# Matching an antibody to the C2 domain of extended synaptotagmin-1

## The surface being covered

The binder covers a patch of β-strands and neighbouring loops on a C2 domain of rat extended synaptotagmin-1, a protein that helps tether the endoplasmic reticulum to the plasma membrane. Leu5 and Tyr22 form a greasy centre. Glu24, Glu65 and Asp111 supply negative charge on one side, with positively charged Arg25 nearby. On the other side, Leu14, Leu18 and Leu71 sit among polar residues such as Gln9, Ser67 and Ser69.

Target sequence: QVNSLIQTQKSSELAAALLSVYLERSEDLPLRKGTKPPSPYAILTVGETSHKTKTVSQTSAPIWEESASFLIRKPHAESLELQVRGEGTGTLGSISLPLSELLQEEQLCLDRWFALSG

The binder is an antibody Fv, a VH paired with a VL. Positions are counted sequentially along each chain, not by an antibody numbering scheme.

Starting binder: VH: QVQLQQSGPGLVKPSQTLSLTCAISGDSITKRYILWNWIRQSPSRGLEWLGRIYYRDSWRNDYALSVKSRITINPDTSKNQFSLQLNSVTPEDTAVYYCARFQPPTKNAFDIWGQGTLVTVSS VL: DIQMTQSPSSLSASVGDRVTITCRASQTVGYLLAWYQQKPGKAPKLLIYAAFILESGVPSRFSGSGSGTDFTLTISSLQPEDFATYYCQQSQSGYTFGQGTKVEIK

Predicted starting complex, target first:
């Protein structure tokens, strides 16, 4: 699971929206070899733009408290991709959030725990 | 209207502890996604972030590496305040100290500042 | 750490002038950049966040532009109250400030 606050802000100057993501933390990440906690980091991607968080050593419940921003020109066709990886172990989980789901929210904001798959 | 009011002594002797308090009005210290910070400013180093405190389901701190071994930031929920303690000070810790509110991801900026406290470290 | 470098360090200008201040980051900071104004003896005041969004109550003569590593603060017509020192600040990785740009009366 990953807890995040995601919102958009319009820019008339850029004729686009700014997607702002605050990635707080994760919990219950898979253990290495059944007993060892991973050293997780997250990659947030929209299109060809990505943000990589710091790596948190030896935890299944990392705290990142990091922001990322993405310029969005086609919000009905784009998705936010979140991948949690372990240093030296590969993917621990992922989620794809269509930005159309964010646009359905009254305040253009999602503040919740997101379940990871994979 | 949110305001931050600082208090604490402006003169501290070398090797002692610098101690300041920031009182918050118009906002709650436990407000979700708000981060409460200490920043200092000196002619030689400019503006320098020191650390932050915030509440999620518990109190959490992040400190700048340059001061991590000497800094403590504590909350006082009953008074809606947070403090700065910096141990083992030297004259290089002389600066104007500010508390400040940071709003991620809405602004990702320090939008409210305390009035500043000049702290001089001298014998 | 991400180094923030402002140019120029100081400038002299007259009321009514168009003033441009630049800020360069050592690594990409996306749009996670803010601009502050500071007058002597006062705390910094937020002018612009998210590189281009004006803080409430800030005059429209102030504008911000740029993304990634190169950012600009523009004052379209300098006013007497705009003589101050201006700082940029990134929040992509930690919080670091530029060294400041002092705008003085000519």
């Amino acid at each position: 699971q990953v807890n995040s606050l995601i919102q958009t802000q319009k820019s008339s100057e850029l004729a686009a929206a700014l997607l702002s993501v605050y990635l707080e933390r994760s919990e219950d990440l898979p253990l290495r070899k059944g007993t060892k906690p991973p050293s997780p980091y997250a990659i947030l991607t929209v299109g060809e733009t990505s943000h990589k968080t710091k790596t948190v050593s030896q935890t299944s419940a990392p705290i990142w408290e990091e922001s990322a921003s993405f310029l969005i020109r086609k919000p009905h066709a784009e998705s936010l991709e979140l991948q949690v990886r372990g240093e030296g172990t590969g993917t621990l989980g992922s989620i794809s959030l269509p930005l159309s789901e964010l646009l359905q929210e009254e305040q253009l904001c999602l503040d919740r725990w997101f379940a990871l798959s994979g | 209207q949110v305001q931050l009011q600082q208090s604490g002594p402006g003169l501290v002797k070398p090797s002692q502890t610098l101690s300041l308090t920031c009182a918050i009005s118009g906002d709650s210290i436990t407000k979700r996604y708000i981060l409460w910070n200490w920043i200092r400013q000196s002619p030689s180093r400019g503006l320098e972030w020191l650390g932050r405190i915030y509440y999620r389901d518990s109190w959490r701190n992040d400190y700048a590496l340059s001061v991590k071994s000497r800094i403590t930031i504590n909350p006082d929920t009953s008074k809606n305040q947070f403090s700065l303690q910096l141990n083992s000070v030297t004259p290089e810790d002389t600066a104007v100290y500010y508390c400040a509110r940071f709003q991620p991801p809405t602004k990702n900026a320090f939008d409210i500042w305390g009035q500043g406290t000049l702290v001089t470290v001298s014998s | 750490d991400i180094q923030m470098t402002q140019s120029p360090s100081s400038l002299s200008a007259s009321v009514g002038d168009r003033v441009t201040i630049t800020c360069r980051a050592s690594q990409t900071v996306g749009y996670l950049l803010a601009w502050y104004q500071q007058k002597p003896g006062k705390a910094p005041k937020l002018l612009i966040y998210a590189a281009f969004i004006l803080e409430s109550g800030v005059p429209s003569r102030f504008s911000g532009s740029g993304s990634g590593t190169d950012f600009t603060l523009t004052i379209s017509s300098l006013q007497p109250e705009d003589f101050a020192t201006y700082y940029c600040q990134q929040s992509q990785s930690g919080y670091t400030f530029g060294q400041g740009t002092k705008v003085e009366i000519k």

No one has measured binding here; the structures and the effects are all computed predictions.

At the outset, VH CDR1 and CDR2 face the charged side, VH CDR3 lies over the centre, and VL covers the leucine side. Each mutant below is built on the parent sequence, meaning the best design so far.

## VH Tyr33 and the tip of CDR3

The first mutation is VH p.Tyr33Phe. In CDR1, Tyr33 packs against the target's Leu5, Tyr22 and Asp111, and also hydrogen-bonds to Asp111. Re: p.Tyr33Phe on this binder, the prediction is that it binds the target just like the parent sequence, which stays unchanged. Phe33 keeps all the packing and loses only the hydrogen bond, so the hydroxyl probably contributes little.

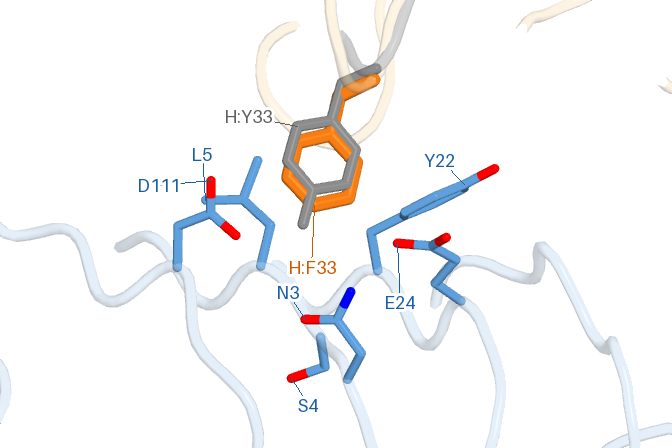
VH p.Tyr33Phe, with the old side chain in gray, the new one in orange and target residues, including Leu5, Tyr22 and Asp111, in blue. Only one of the repeated predictions is pictured each time, with dashes for its possible hydrogen bonds; some don't hold up in repeat predictions, and the text doesn't count them.

The next mutant combines VH p.Tyr33Thr, VH p.Pro105Leu and VL p.Gly30Pro. Pro105, in CDR3, packs on the target's Leu5, Gln7, Ser20 and Tyr22, while VL Gly30 makes no steady contact. Once this triple mutant is considered, binding to the target is expected to decrease sharply relative to the parent sequence, which is kept. The model settles on no reliable placement for the new residues, so their contacts cannot explain the drop, and none of the three can be singled out.

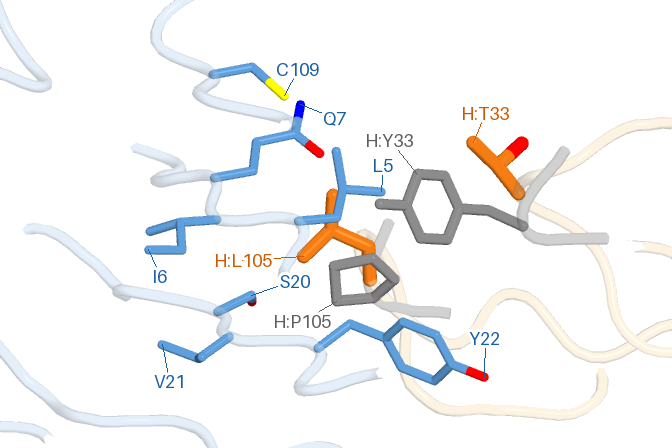
VH p.Tyr33Thr and p.Pro105Leu near target residues Leu5, Gln7, Ser20 and Tyr22.

Now VH p.Tyr33Lys is paired with VH p.Thr106Ala. Thr106 hydrogen-bonds to the target's Gln7 through its side chain and to Gln9 through its backbone. The double mutant vs. the parent sequence: stronger, by prediction, so it becomes the new parent. Lys33 touches only Leu5, while Ala106 reaches both Gln7 and Gln9 through its backbone. The threonine side chain therefore seems dispensable, though the gain cannot be assigned to either mutation.

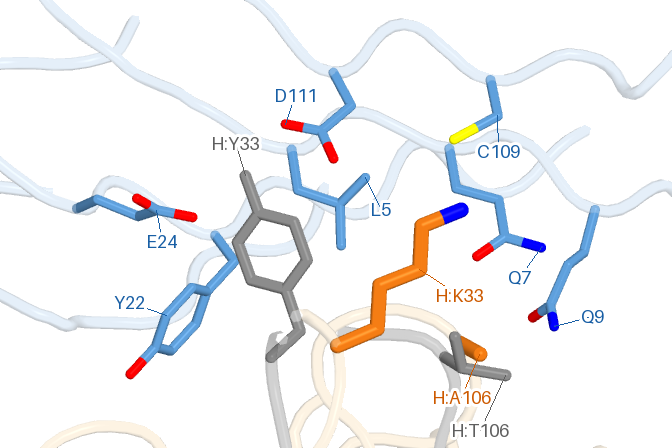
VH p.Tyr33Lys and p.Thr106Ala near target residues Leu5, Gln7, Gln9 and Tyr22.

On that background come VH p.Lys33Leu, VH p.Pro105Ile and VL p.Tyr31Phe. Lys33 packs on Leu5; Pro105 packs on Leu5, Ser20 and Tyr22; and VL Tyr31, in CDR1, packs on Leu18 and Leu71 while its backbone hydrogen-bonds to Ser69. It seems that this mutant would bind the target less strongly than the parent sequence, which stays in place. Yet Leu33 adds contact with Tyr22, Ile105 adds Val21, and Phe31 keeps its neighbours. VH Arg52 does lose a hydrogen bond to the backbone of Glu65, but the contacts do not clearly account for the result.

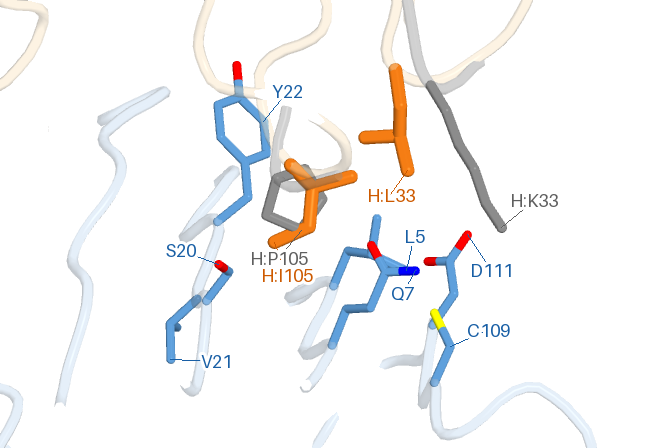
VH p.Lys33Leu and p.Pro105Ile near target residues Leu5, Ser20, Val21 and Tyr22.

## The CDR3 prolines and the VL flank

VH p.Pro104Tyr joins VL p.Tyr49His and VL p.Ser91His. Pro104 packs on the target's Tyr22, while the two VL residues only graze Gln9 and Ser67 respectively. The likely effect of the three together is that binding gets much weaker, and the parent sequence stands. Tyr104 packs on Leu5 as well as Tyr22, and each histidine gains a hydrogen bond, to Gln9 and Ser67. Meanwhile, VH Pro105 loses Tyr22 and VH Asn108 loses Ser67. Tyrosine's bulk may be displacing its neighbours, although the histidines could share the blame.

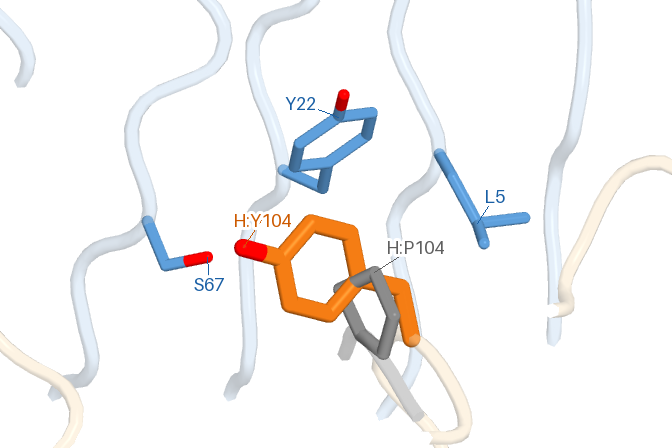
VH p.Pro104Tyr near target residues Leu5, Tyr22 and Ser67.

VH p.Pro105Ser is tried with VL p.Ala50Leu. Pro105 still packs on Leu5, Ser20 and Tyr22, and VL Ala50 lies at the edge of Leu18. With both in place, the binder appears to underperform the parent sequence in the prediction, so neither is kept. Ser105 hydrogen-bonds to Ser20 through both backbone and side chain but no longer packs on Tyr22, while Leu50 now packs on Leu18. Perhaps a polar side chain is a poor substitute for a nonpolar one at this greasy centre, but the pair is not separated.

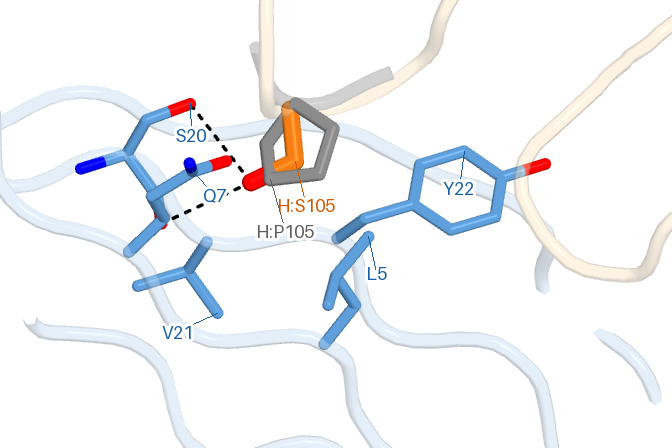
VH p.Pro105Ser near target residues Leu5, Ser20 and Tyr22.

The following mutant carries VH p.Pro104Ser, VL p.Gly30Arg and VL p.Phe52His. Pro104 packs on Tyr22, Gly30 lies near Ser69, and Phe52, in VL CDR2, packs on Ser11, Leu14 and Leu18. Re: these three on this binder, the prediction is that it binds the target far more loosely, and the parent sequence is retained. No dependable placement emerges for the new side chains. Two nonpolar contacts have been given polar replacements, which may contribute, but the individual effects remain unknown.

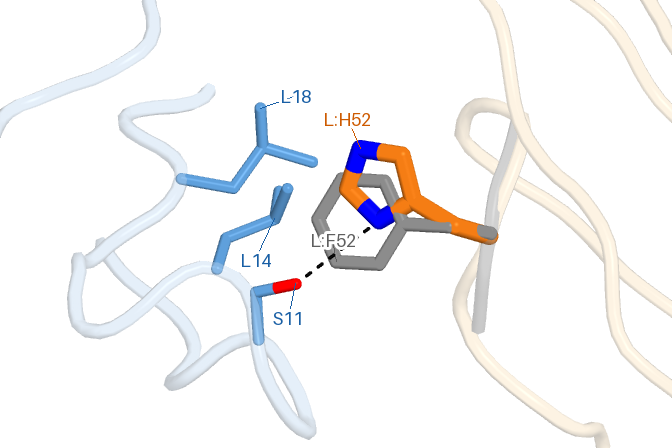
VL p.Phe52His near target residues Ser11, Leu14 and Leu18.

## The charged side and the greasy centre

VH p.Arg32Val and VH p.Asp57Tyr come together. Arg32, in CDR1, forms salt bridges with the target's Glu24 and Asp111, and Asp57, in CDR2, forms one with Arg25. Once this double mutant is considered, binding to the target is expected to decrease greatly relative to the parent sequence, which is carried on. The new residues have no trustworthy placement. Both mutations remove a charge that faces its opposite on the target, a plausible reason for the loss.

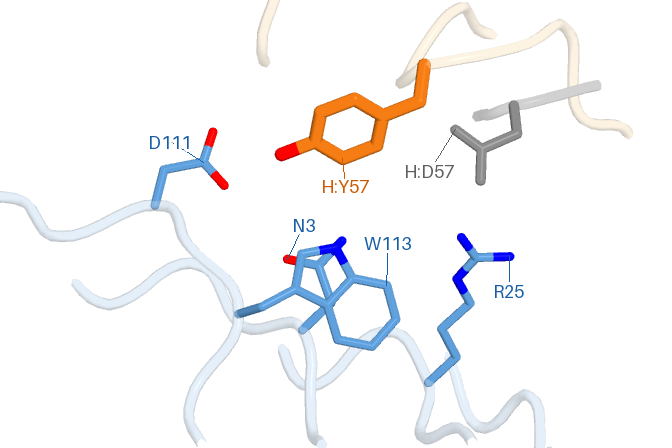
VH p.Asp57Tyr near target residues Asn3, Arg25, Asp111 and Trp113.

Three VH mutations follow: p.Lys33Asn, p.Pro104Ile and p.Pro105Ala. Lys33 packs on Leu5, Pro104 on Tyr22, and Pro105 on Leu5, Ser20 and Tyr22. The triple mutant vs. the parent sequence: stronger, by prediction, and it becomes the new parent. Asn33 hardly meets Leu5, but Ile104 packs on both Leu5 and Tyr22, and Ala105 packs on Leu5 while its backbone hydrogen-bonds to Ser20. Nearby, Arg52 gains a salt bridge with Glu65, and Tyr54 gains hydrogen bonds to Tyr22 and Glu65. Ile104 may suit the greasy centre by being nonpolar without tyrosine's bulk, but the credit belongs to the trio.

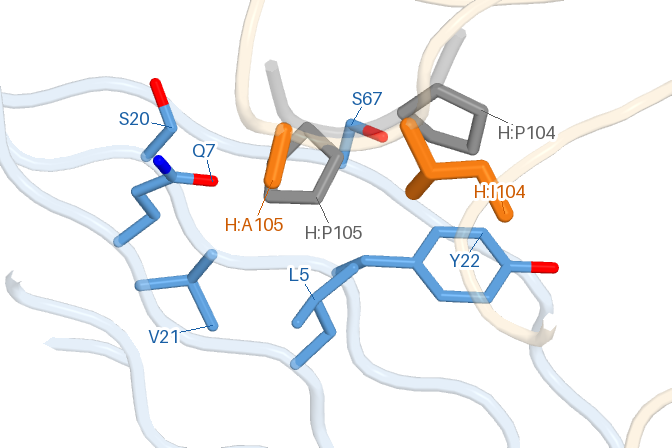
VH p.Pro104Ile and p.Pro105Ala near target residues Leu5, Ser20 and Tyr22.

## VL CDR1 alongside the VH loops

VH p.Gln103Glu, VH p.Ala106Phe and VL p.Tyr31Phe are next. Gln103 has no steady contact, Ala106 hydrogen-bonds to Gln9 through its backbone, and Tyr31 packs on Leu18, Ser69 and Leu71 with a backbone hydrogen bond to Ser69. It seems that this mutant would bind the target far less strongly than the parent sequence, which remains. VL Phe31 keeps every contact. Phe106 packs on Gln7 and Gln9 but gives up the backbone bond, and Ala105 loses its own to Ser20. A large ring in place of alanine may be disturbing the loop.

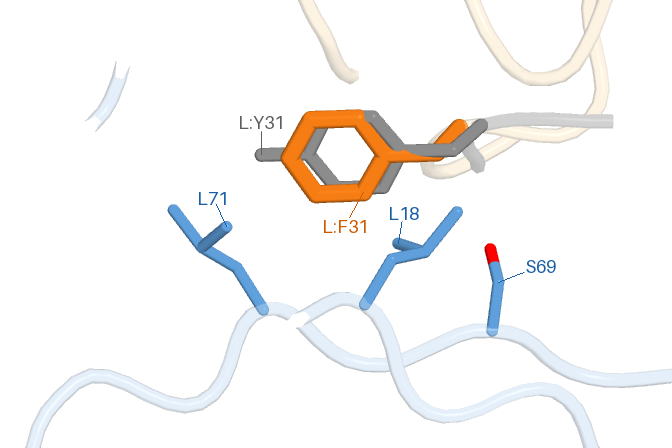
VL p.Tyr31Phe near target residues Leu18, Ser69 and Leu71.

VH p.Asp57Pro is combined with VL p.Tyr31His. Asp57 holds its salt bridge with Arg25, and Tyr31 makes the contacts just described. The likely effect of the pair is that binding gets much weaker, so the parent sequence is unchanged. Pro57 has no steady contact, and His31 keeps Leu18 and the backbone bond to Ser69 but no longer packs on Leu71. Losing the negative charge opposite Arg25 is a reasonable suspect, though His31 may also matter.

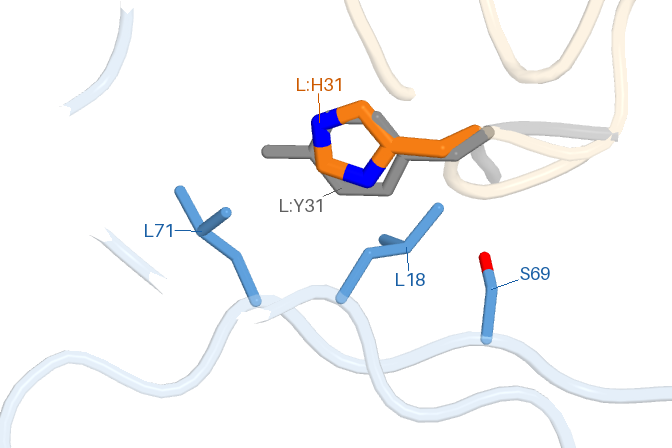
VL p.Tyr31His near target residues Leu18, Ser69 and Leu71.

VH p.Arg32Trp, VH p.Arg56Phe and VL p.Phe52Leu are made together. Arg32 forms a salt bridge with Asp111. Arg56, in CDR2, pairs with Glu24 and Asp111 and hydrogen-bonds to Asn3. VL Phe52 packs on Ser11 and Leu14. With all three in place, the binder appears to underperform the parent sequence by a wide margin in the prediction, and the parent is kept. The replacements cannot be placed reliably. Two positive charges facing acidic residues are gone, which probably hurts.

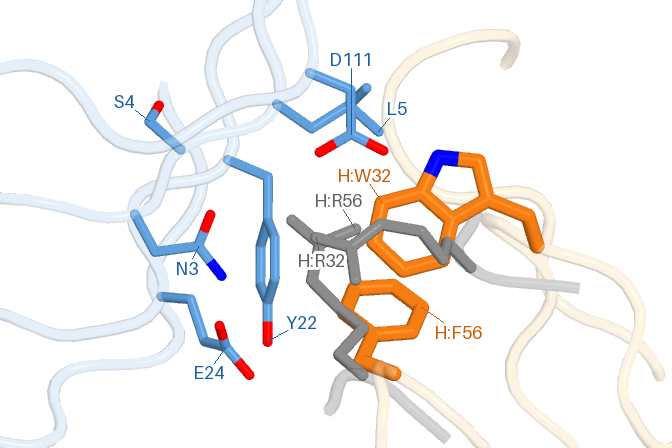
VH p.Arg32Trp and p.Arg56Phe near target residues Asn3, Glu24 and Asp111.

VH p.Arg32Tyr now accompanies VL p.Tyr31Phe and VL p.Leu32Lys. Arg32 and Tyr31 have the contacts already described, and VL Leu32 packs on Ser67 and Ser69. Re: this trio on this binder, the prediction is that it binds the target far more loosely, so the parent sequence stays. Again, no new side chain has a dependable placement. The loss of Arg32's charge opposite Asp111 may contribute, but the VL changes cannot be excluded.

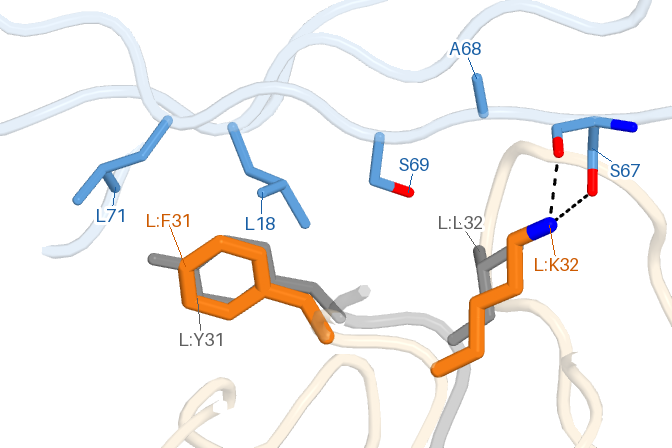
VL p.Tyr31Phe and p.Leu32Lys near target residues Leu18, Ser67, Ser69 and Leu71.

## CDR2 of both chains

VH p.Tyr54Lys stands alone. Tyr54 packs on the target's Glu65 and hydrogen-bonds to Tyr22 and Glu65. Once the p.Tyr54Lys mutant is considered, binding to the target is expected to increase relative to the parent sequence, and it becomes the new parent. Lys54 still packs on Glu65 and now forms salt bridges with both Glu24 and Glu65, although VH Arg60 loses its own with Glu24. A positive charge between two acidic residues is the likely reason.

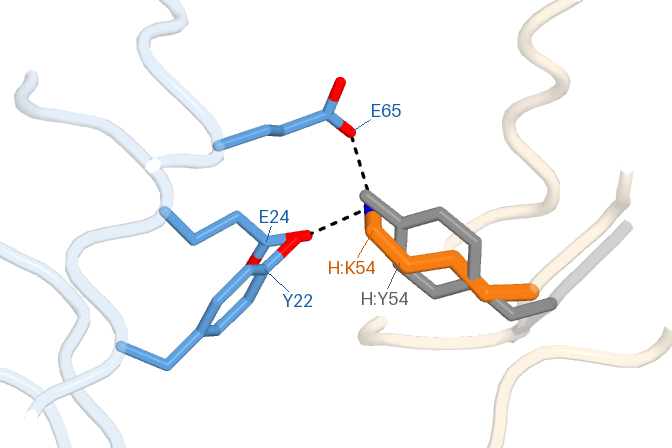
VH p.Tyr54Lys near target residues Tyr22, Glu24 and Glu65.

VH p.Asp57Glu, also alone, revisits the partner of Arg25. p.Asp57Glu vs. the parent sequence: equivalent, by prediction, so the parent is not replaced. Glu57 keeps the salt bridge and adds a hydrogen bond to Trp113. Keeping the negative charge seems to be enough, and the extra bond brings no visible gain.

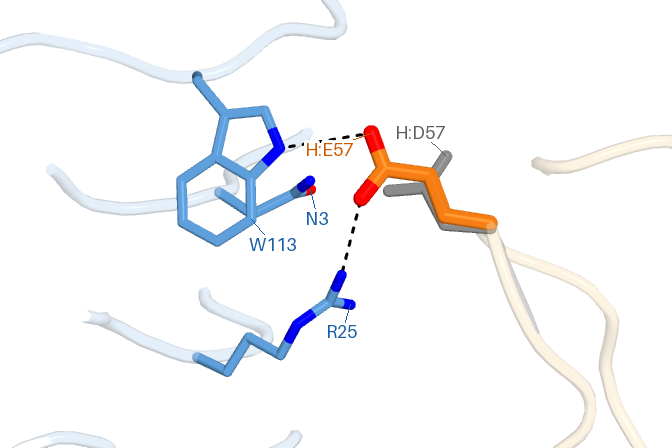
VH p.Asp57Glu near target residues Asn3, Arg25 and Trp113.

VL p.Ile53Val trims a CDR2 residue that packs on Gln9. It seems that the p.Ile53Val mutant would bind the target about as strongly as the parent sequence, which is retained. Val53 has no steady contact with the target, while VL Phe52 gains packing on Leu18. The isoleucine's contact with Gln9 is probably worth little.

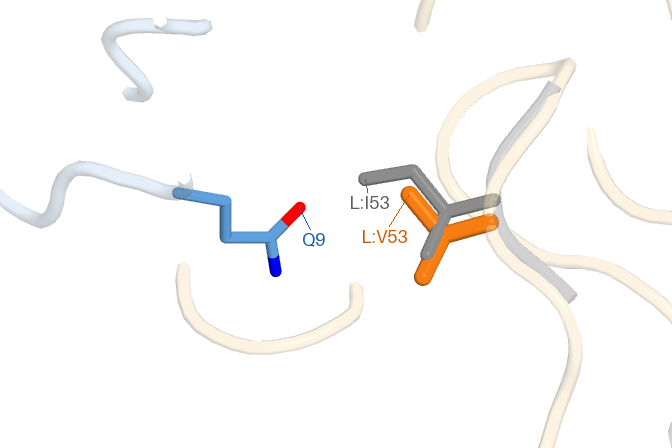
VL p.Ile53Val near target residue Gln9.

The best design is therefore the p.Tyr54Lys mutant. Relative to the starting binder, it carries Asn33, Lys54, Ile104, Ala105 and Ala106 in VH, with VL unchanged, and it is predicted to bind far more strongly.

Final binder: VH: QVQLQQSGPGLVKPSQTLSLTCAISGDSITKRNILWNWIRQSPSRGLEWLGRIKYRDSWRNDYALSVKSRITINPDTSKNQFSLQLNSVTPEDTAVYYCARFQIAAKNAFDIWGQGTLVTVSS VL: DIQMTQSPSSLSASVGDRVTITCRASQTVGYLLAWYQQKPGKAPKLLIYAAFILESGVPSRFSGSGSGTDFTLTISSLQPEDFATYYCQQSQSGYTFGQGTKVEIK

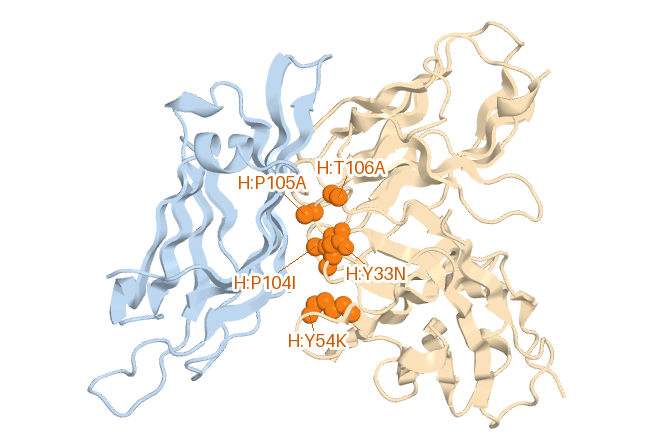
The final complex, with the target in pale blue, the binder in pale orange and the side chains that differ from the start as orange spheres.

## What this surface wants from a binder

The predictions favor positive charge in VH opposite the target's acidic residues. Lys54, tested alone, offers the clearest case, facing Glu24 and Glu65. Arg32 and Arg56 fit the same picture: every mutant that replaces either with an uncharged residue is predicted to be much weaker, though always alongside other mutations. Position 57 wants a negative charge for Arg25, and aspartate and glutamate serve equally well.

Over Leu5 and Tyr22, the best combination has isoleucine at VH 104 and small alanines at 105 and 106, where the backbone can bond to Ser20 and Gln9. Serine or tyrosine at 104, serine or larger aliphatic residues at 105, and phenylalanine at 106 appear only in weaker mutants, so they are best avoided, with the caution that none was tested alone. VH 33 is more forgiving: phenylalanine matches tyrosine, and asparagine belongs to the best design.

In VL, the predictions favor keeping Tyr31, Leu32 and Phe52 against the leucine side, although no mutant isolates their value. Position 53 accepts either isoleucine or valine. More contacts do not always mean stronger predicted binding; charge, size and polarity must also suit the spot.